Researcher: A threonine on a helix of antibiotic biosynthesis monooxygenase, from Pseudomonadota, sits against a cluster of side chains from an antibody Fv.

The target sequence is: MVIEITNYYALPGQFEAVLAQREHASQVRAELGLPAGRIFRKLEGAGPDVRWECYFENRAAYEADLARRNNSAEFRAARECMHTLLERFERHLQTEADTSRIVADPLRNC

The starting Fv is: VH: DVQLKQSGPGLVQPSQSLSITCTVSGFSLTSNYVHWVRQSPGKGLEWLGVIVPNGGAFYNAAFISRLTISKDNSKSQVFFKMNSLQANDTGIYYCGRMAITTGLDYWGQGTSVTVSS VL: DIQMTQTTSSLSASLGDRVTISCRASQDIFGDLNWYQQKPDGTVKLLIYYTNNLQSGVPSRFSGSGSGTDYSLTISNLEQEDIATYFCQQMFNRPYTFGGGTKLEIK

Co-folded model of the target and the binder:
């Protein structure tokens, strides 16, 4: 299980434009036969204004998705438009941690 | 058909300003990006900034205090101005077009800038 | 800032050879990497965008590959006109940094 996370930090006054552009990017993904993912908006706190998450079965499924979107002129255009709305952009790739084997004495590591 | 032609001074005194005009043809500044890149012996190729279709500009943080990029869409001109030049600003300065879906596919001829004592 | 490293600054090869030029990013750039050719007269040409997309008008003997932090430009069947310096550039995040370049010479 692999999750891709993108965090969007809007330029002043651009929050709704970023959200609309992320929705458009998910529409382009659907047209390519790719999972649309989930879009989140900031409720409160210092985190990103908009966040997108998408789950993949494994690393290979993620890499195939990345290759397909990277070879799409429509997706590249959507991403370029997004970057004009942002102060900051982050992308993270993570996997679910296996917590079943965590050592029971965490205070020894402090 | 796509062309970027650069003009501006080649020799600059220390602490003075550099101004370069990039005149474009074969594309509209209202639908294309223009990037600025310099090449120097000490630092190779450096990205300096970009002006985007809606007129906003984004800068490399190392230059933001002394660099201004602007444009006049009706004249098809992009303006580059950098203040307080020093010897290590010597190099060749390029403007480059980015279409919305590619990298910098067309480059100006370059402006050779020498900062001398 | 994302640092781009081309560890080979100069490379010599024979006509007809297959040449591979490497580029490494200081962090994952998710395939957002371009290759440029600078001729000895200073003219710069986009060869490849987004890892492996060949720019219009570029000969098919040029190809790109890579993922994550490691990327390569390959020139098959090297020709005299391929004498140039080759630069990679990431466009994942601003500032859009370049590698130090690899100068290709024909021996």
């Amino acid at each position: 299980m692999v999750i891709e996370i993108t965090n969007y930090y809007a330029l002043p006054g651009q929050f709704e434009a970023v959200l609309a552009q992320r929705e458009h990017a998910s529409q382009v993904r659907a047209e390519l036969g790719l999972p649309a993912g989930r879009i989140f908006r900031k409720l409160e706190g210092a985190g990103p204004d908009v966040r997108w998450e998408c789950y993949f079965e494994n690393r290979a499924a993620y890499e195939a998705d990345l290759a397909r979107r990277n070879n799409s002129a429509e997706f590249r255009a959507a991403r370029e438009c997004m970057h004009t709305l942002l102060e900051r952009f982050e992308r993270h790739l993570q996997t679910e941690a296996d917590t079943s084997r965590i050592v029971a004495d965490p205070l020894r590591n402090c | 058909d796509v062309q970027l032609k650069q003009s501006g001074p080649g020799l600059v005194q220390p602490s003075q300003s550099l101004s370069i005009t990039c005149t474009v043809s074969g594309f509209s500044l209202t639908s294309n990006y223009v990037h600025w890149v310099r090449q120097s012996p000490g630092k190779g190729l450096e990205w300096l900034g970009v002006i985007v279709p809606n007129g906003g500009a984004f800068y490399n943080a190392a230059f933001i205090s002394r660099l201004t990029i602007s444009k006049d869409n009706s004249k098809s001109q992009v303006f580059f101005k950098m203040n307080s030049l020093q010897a290590n600003d010597t190099g060749i300065y390029y403007c480059g077009r980015m279409a919305i879906t590619t990298g910098l596919d067309y480059w100006g001829q370059g402006t050779s800038v020498t900062v001398s004592s | 800032d994302i640092q781009m490293t081309q560890t080979t600054s100069s490379l010599s090869a024979s006509l007809g050879d297959r040449v591979t030029i490497s580029c490494r990013a200081s962090q994952d750039i998710f395939g957002d990497l371009n290759w440029y050719q600078q001729k000895p007269d200073g003219t710069v040409k986009l060869l490849i965008y987004y890892t492996n997309n060949l720019q219009s008008g570029v000969p098919s003997r040029f190809s790109g590959s890579g993922s994550g932090t490691d990327y390569s430009l390959t020139i098959s069947n090297l020709e005299q006109e391929d004498i140039a310096t080759y630069f990679c550039q990431q466009m994942f995040n601003r500032p859009y940094t370049f590698g130090g370049g690899t100068k290709l010479e024909i021996k």

Modeller: That is Thr84, in a mostly helical site bordered by a strand. All structures and binding outcomes here are computed predictions, and none has been measured. Antibody residues carry VH or VL, target residues carry no chain label, and numbering is sequential along each chain.

Researcher: What happens with VH Tyr33 to Pro and VH Ile100 to Phe? The tyrosine, in CDR-H1, rests on Thr84, and the isoleucine, in CDR-H3, on Ala77.

Modeller: The pair is predicted to weaken binding greatly, and no reliable bound arrangement emerges. Proline may disturb its loop, or phenylalanine may crowd the helix, but their effects cannot be separated.

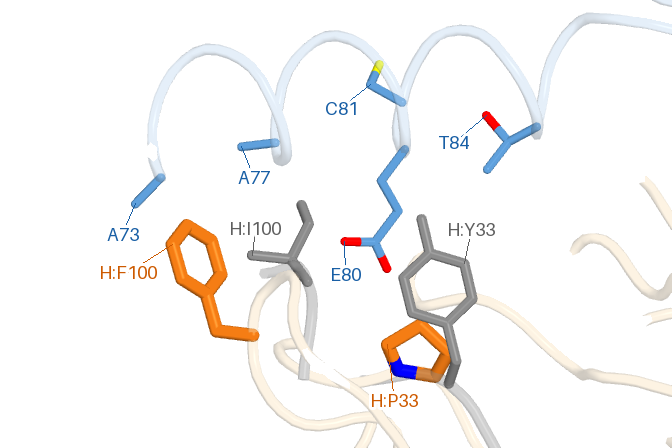
VH Tyr33 to Pro and VH Ile100 to Phe near Ala77, Glu80 and Thr84, with old side chains gray, new ones orange and target residues blue. In every panel, a dashed line is a polar contact in that particular model; some don't hold up in repeat predictions, and the text doesn't count them.

Researcher: How about VH Thr101 to Asp, VL Gly31 to Asn and VL Asn52 to Gln? The CDR-H3 threonine contacts Ala73 and makes a backbone hydrogen bond with Arg76. The VL residues, in CDR-L1 and CDR-L2, graze Asn70 and Asn71 respectively.

Modeller: Predicted binding is much weaker. The antibody cannot be placed with confidence, so the contacts offer no explanation.

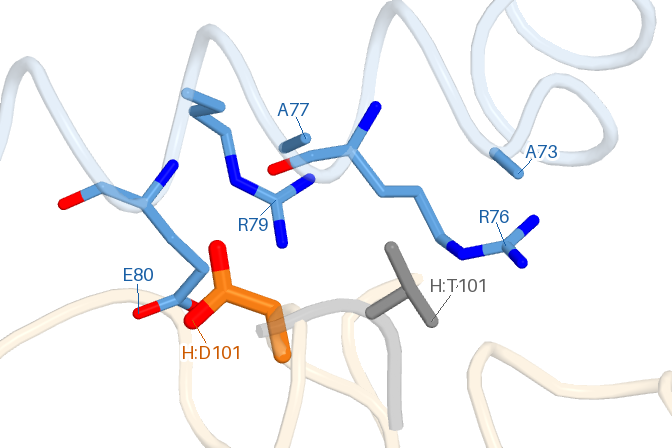
VH Thr101 to Asp, overlaid on the earlier design's pose, near Ala73, Arg76 and Glu80.

Researcher: VL Tyr49, in the framework, only brushes Arg76. What does VL Tyr49 to Glu do?

Modeller: It is predicted to weaken binding. The glutamate forms a salt bridge with Arg76, but VH Thr101 loses its backbone hydrogen bond to that arginine. The new charge pair may not repay the disturbance to its neighbour.

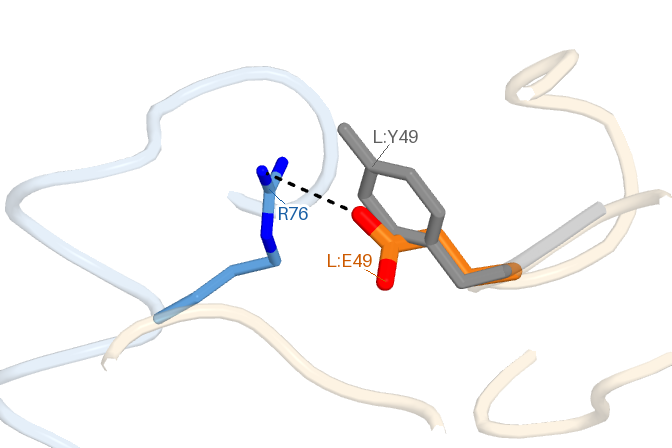
VL Tyr49 to Glu beside Arg76.

Researcher: And VL Tyr49 to Met, with VL Phe92 to Trp? That phenylalanine, in CDR-L3, lies against Phe89 and Arg91 on the strand.

Modeller: This variant is also expected to weaken binding. Methionine still skims Arg76, while tryptophan keeps the strand contacts and adds packing and a backbone hydrogen bond with Arg79. VL Tyr96 gains a hydrogen bond to His83 too, so the contacts do not explain the decline.

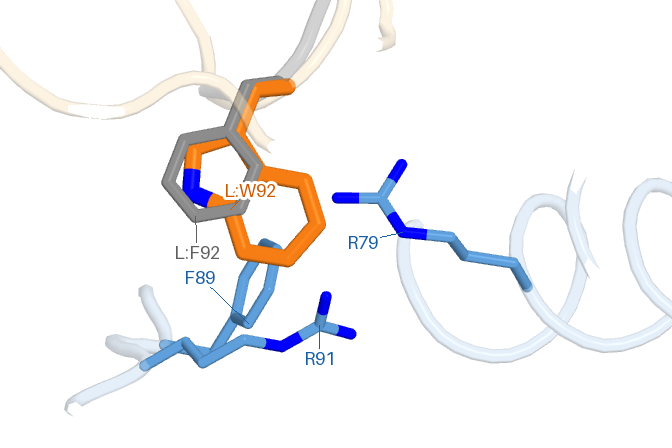
VL Phe92 to Trp among Arg79, Phe89 and Arg91.

Researcher: Next door, VL Asn93 hydrogen-bonds to the backbone of Phe89. What about VL Asn93 to Val?

Modeller: That single replacement is predicted to weaken binding sharply, leaving no dependable pose. Valine's side chain cannot form hydrogen bonds, which suggests that the asparagine helps anchor CDR-L3 to the strand.

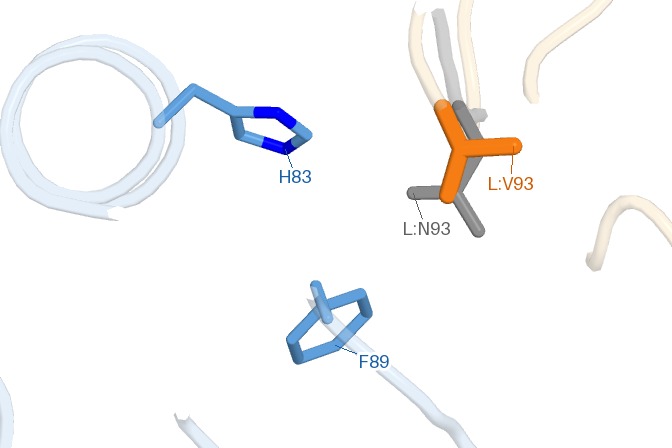
VL Asn93 to Val near His83 and Phe89.

Researcher: What comes of VH Thr101 to Glu alone, where the threonine meets Ala73 and Arg76?

Modeller: Binding weakens in the prediction. Glutamate preserves both contacts, yet VL Asp32 loses its salt bridge with Arg79. An extra negative charge may upset the pairing around these arginines. The starting Fv remains the working design.

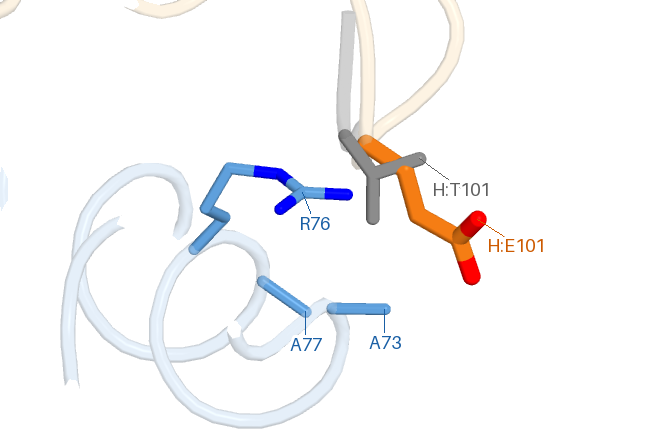
VH Thr101 to Glu beside Ala73, Arg76 and Ala77.

Researcher: Consider VH Met98 to Phe with VH Ile100 to Pro, both in CDR-H3. The methionine just reaches Glu80, and the isoleucine sits on Ala77.

Modeller: Together they are predicted to strengthen binding, and both enter the working design. Phenylalanine packs against Glu80, as VH Tyr33 now does, and proline keeps the Ala77 contact, although VL Phe30 leaves Leu66. Fuller packing or a stiffer loop could be responsible, and neither replacement can take the credit alone.

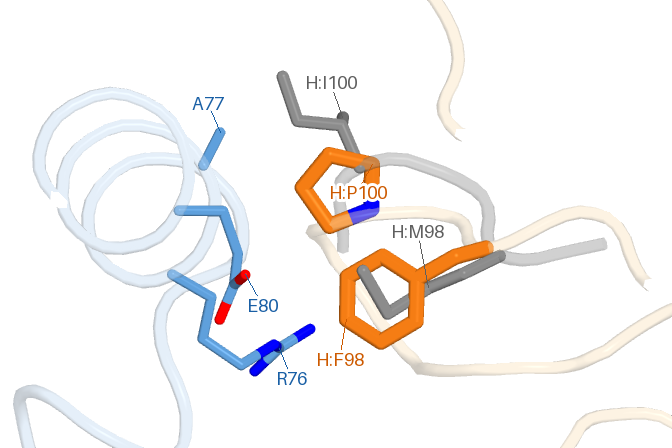
VH Met98 to Phe and VH Ile100 to Pro near Arg76, Ala77 and Glu80.

Researcher: In that design, VL Phe30 of CDR-L1 leans on Arg91, and VL Tyr49 on Arg76. How do VL Phe30 to Trp and VL Tyr49 to Asn fare?

Modeller: They are predicted to weaken binding substantially and are not kept. Tryptophan spreads across Arg91, His92 and Leu93, while asparagine hardly reaches Arg76. The larger ring may shift the fit, or the reduced packing on Arg76 may be costly.

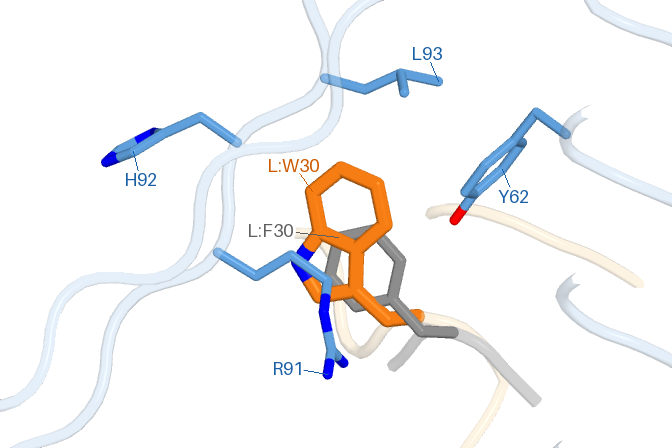
VL Phe30 to Trp with Tyr62, Arg91, His92 and Leu93.

Researcher: VH Gly56, in CDR-H2, has no consistent contact with the target. What does VH Gly56 to Arg change?

Modeller: It is predicted to strengthen binding and joins the working design. Arginine lies against Leu11 and hydrogen-bonds to the backbone of Thr84. Its long side chain probably spans a gap that glycine leaves empty, supplying both a packing surface and a hydrogen-bond donor.

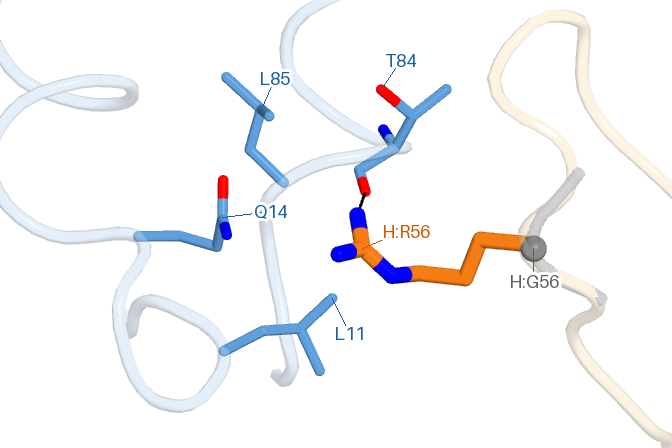
VH Gly56 to Arg near Leu11, Gln14, Thr84 and Leu85.

Researcher: Suppose VH Arg56 to Gly comes with VH Pro100 to Ser and VL Tyr49 to Thr. The arginine has those contacts, the proline rests on Ala77 and Glu80, and the tyrosine lightly touches Arg76.

Modeller: Modelled binding is far weaker, so the working design stands. Glycine loses the arginine's contacts, serine only grazes Ala73 and Arg76, and the new threonine remains marginal at Arg76. VH Thr101 also comes off Ala73. Removing the arginine probably contributes, given its benefit alone, but the other replacements may add to the loss.

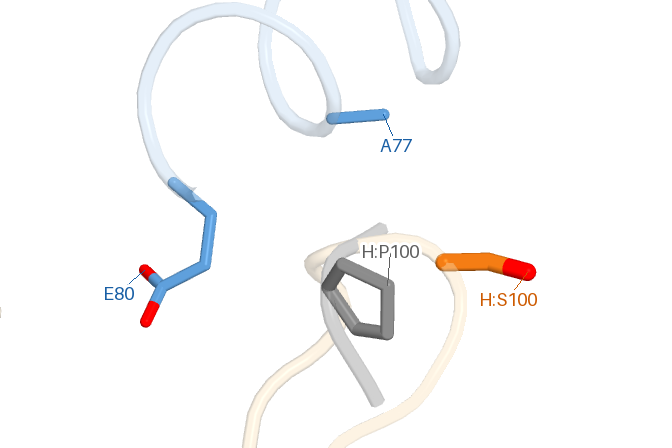
VH Pro100 to Ser beside Ala77 and Glu80.

Researcher: What about VH Phe98 to Lys, VH Thr101 to Ser and VH Leu104 to Ile, all in CDR-H3? The phenylalanine meets Glu80, the threonine meets Ala73 and Arg76, and the leucine has no lasting target contact.

Modeller: This combination is predicted to strengthen binding and becomes the working design. Lysine retains the packing on Glu80 and adds a salt bridge. Serine keeps the threonine's contacts, adding packing on Arg76 and a backbone hydrogen bond with Glu80, while isoleucine stays off the target.

Elsewhere, VL Phe30 regains Leu66 and VL Phe92 settles against Arg79, though VH Pro100 eases off Ala77 and VL Asn53 loses its hydrogen bond to Asn71. Better polar pairing with Glu80 is a plausible reason for the gain, but no replacement is isolated.

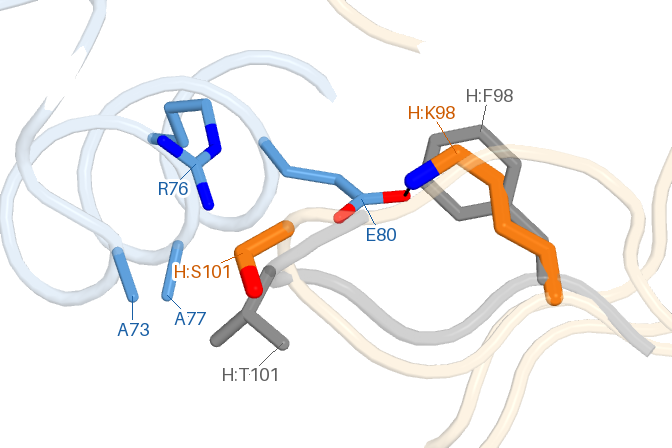
VH Phe98 to Lys and VH Thr101 to Ser near Ala73, Arg76 and Glu80.

Researcher: Take VH Phe58 to Trp, VH Lys98 to Arg and VL Tyr50 to Phe. The CDR-H2 phenylalanine covers Leu11 and Thr84, the lysine pairs with Glu80, and the CDR-L2 tyrosine lies on Asn70 and Arg76.

Modeller: These are expected to weaken binding severely and are dropped. Both new rings keep the old contacts, tryptophan adds Leu86, and VH Pro100 returns to Ala77. Arginine keeps the salt bridge but not the packing on Glu80. VH Arg56 loses its bond to Thr84, and VH Ser101 loses its Arg76 packing and Glu80 bond. Bulkier side chains may be nudging their neighbours out of position.

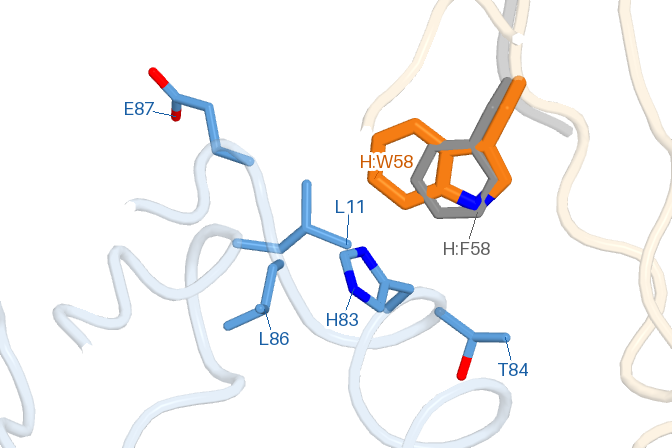
VH Phe58 to Trp near Leu11, Thr84 and Leu86.

Researcher: And VH Phe58 to Asp, at that same Leu11 and Thr84 patch, with VL Arg94 to Asn? This CDR-L3 arginine hydrogen-bonds to the backbones of His83 and Leu86.

Modeller: A large weakening of binding is predicted. Neither new residue holds a steady contact, and VH Tyr33 slips off Glu80. Aspartate seems poorly suited to a leucine surface, and asparagine is probably too short to stand in for arginine.

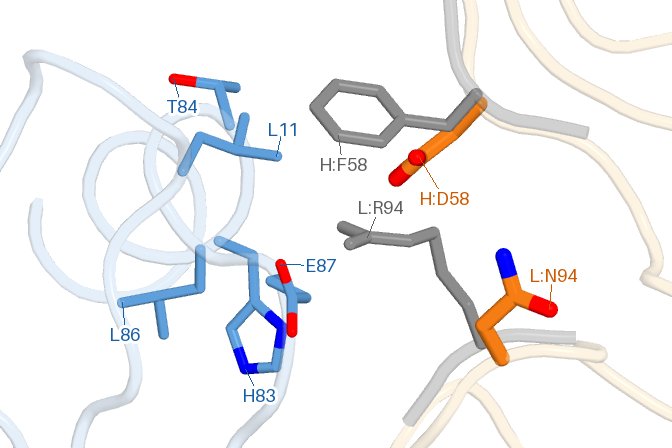
VH Phe58 to Asp and VL Arg94 to Asn near Leu11, His83, Thr84 and Leu86.

Researcher: How does VH Pro100 to Ser do alongside VL Arg94 to Tyr? The proline now only brushes Ala77 and Glu80, while the arginine holds the His83 and Leu86 backbones.

Modeller: This variant is predicted to weaken binding greatly. The new serine packs against Ala77, but VH Ser101 loses its bond with Glu80, and tyrosine merely skims His83. A tyrosine probably cannot reproduce arginine's spread of hydrogen-bond donors, and a looser CDR-H3 may contribute.

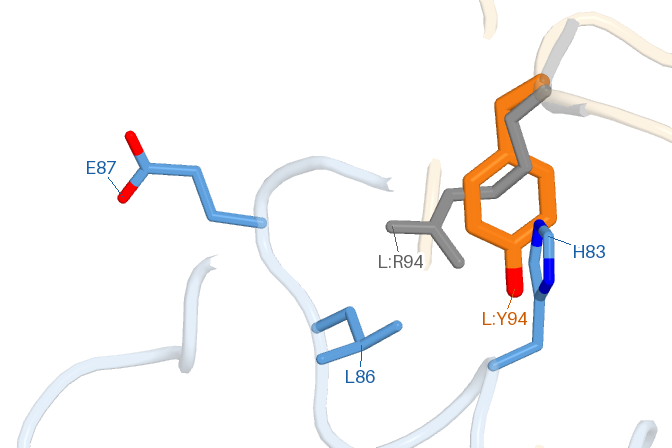
VL Arg94 to Tyr beside His83, Leu86 and Glu87.

Researcher: What of VH Tyr33 to Asn, VL Phe92 to Leu and VL Arg94 to Gly? The tyrosine rests on Glu80 and Thr84. The phenylalanine contacts Arg79, Phe89 and Arg91, with a backbone hydrogen bond to Arg79, and the arginine has the same bonds as before.

Modeller: Computed binding is much weaker, with no trustworthy placement of the antibody, so the working design is unchanged. Removing aromatic surface and the arginine's bonds together probably leaves too little support.

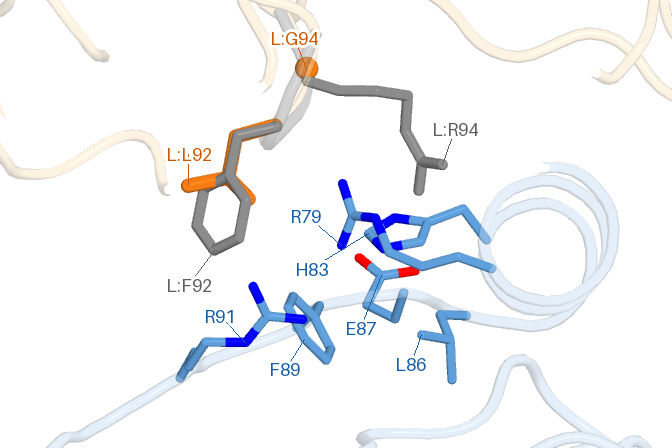
VL Phe92 to Leu and VL Arg94 to Gly, overlaid on the earlier design's pose, near Arg79, His83, Leu86, Phe89 and Arg91.

Researcher: Which design comes out best overall?

Modeller: The best is the current working design: VH: DVQLKQSGPGLVQPSQSLSITCTVSGFSLTSNYVHWVRQSPGKGLEWLGVIVPNGRAFYNAAFISRLTISKDNSKSQVFFKMNSLQANDTGIYYCGRKAPSTGIDYWGQGTSVTVSS VL: DIQMTQTTSSLSASLGDRVTISCRASQDIFGDLNWYQQKPDGTVKLLIYYTNNLQSGVPSRFSGSGSGTDYSLTISNLEQEDIATYFCQQMFNRPYTFGGGTKLEIK

It carries VH Gly56 to Arg, VH Met98 to Lys, VH Ile100 to Pro, VH Thr101 to Ser and VH Leu104 to Ile, with VL unchanged. Together these are predicted to strengthen binding greatly over the start, and the interface is modelled with confidence.

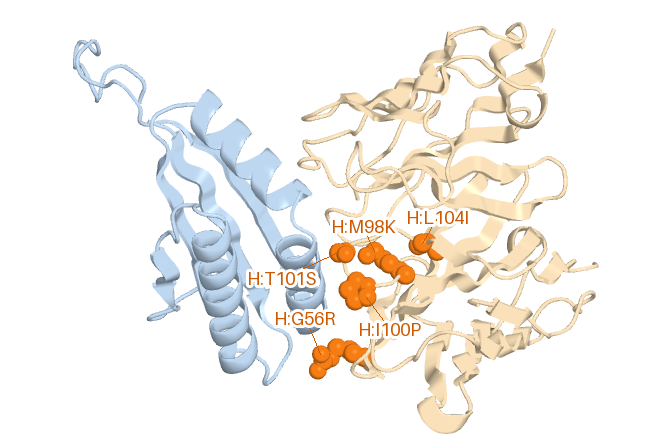
The whole final complex, with the target pale blue, the binder pale orange and side chains that differ from the start as orange spheres.

Researcher: So what does this target want from a binder?

Modeller: The predictions favor side chains that hydrogen-bond to its backbone: VH Arg56 at Thr84, VL Asn93 at Phe89, and VL Arg94 at His83 and Leu86. Single replacements support the first two, while VL Arg94 changes only in company. Along the helix, they favor complementary charges, VH Lys98 for Glu80 and VL Asp32 for Arg79, with compact VH Pro100 and VH Ser101 alongside. Aromatic rings supply much of the packing, with VH Tyr33 and VH Phe58 around Thr84, VL Phe30 and VL Phe92 around Arg91, and VL Tyr50 on Asn70 and Arg76.

They disfavor acidic residues at VH position 101, and every variant replacing VL Tyr49 or VL Arg94 fares worse, as does each combination introducing tryptophan. An added contact is most promising when the hydrogen bonds and salt bridges around it survive.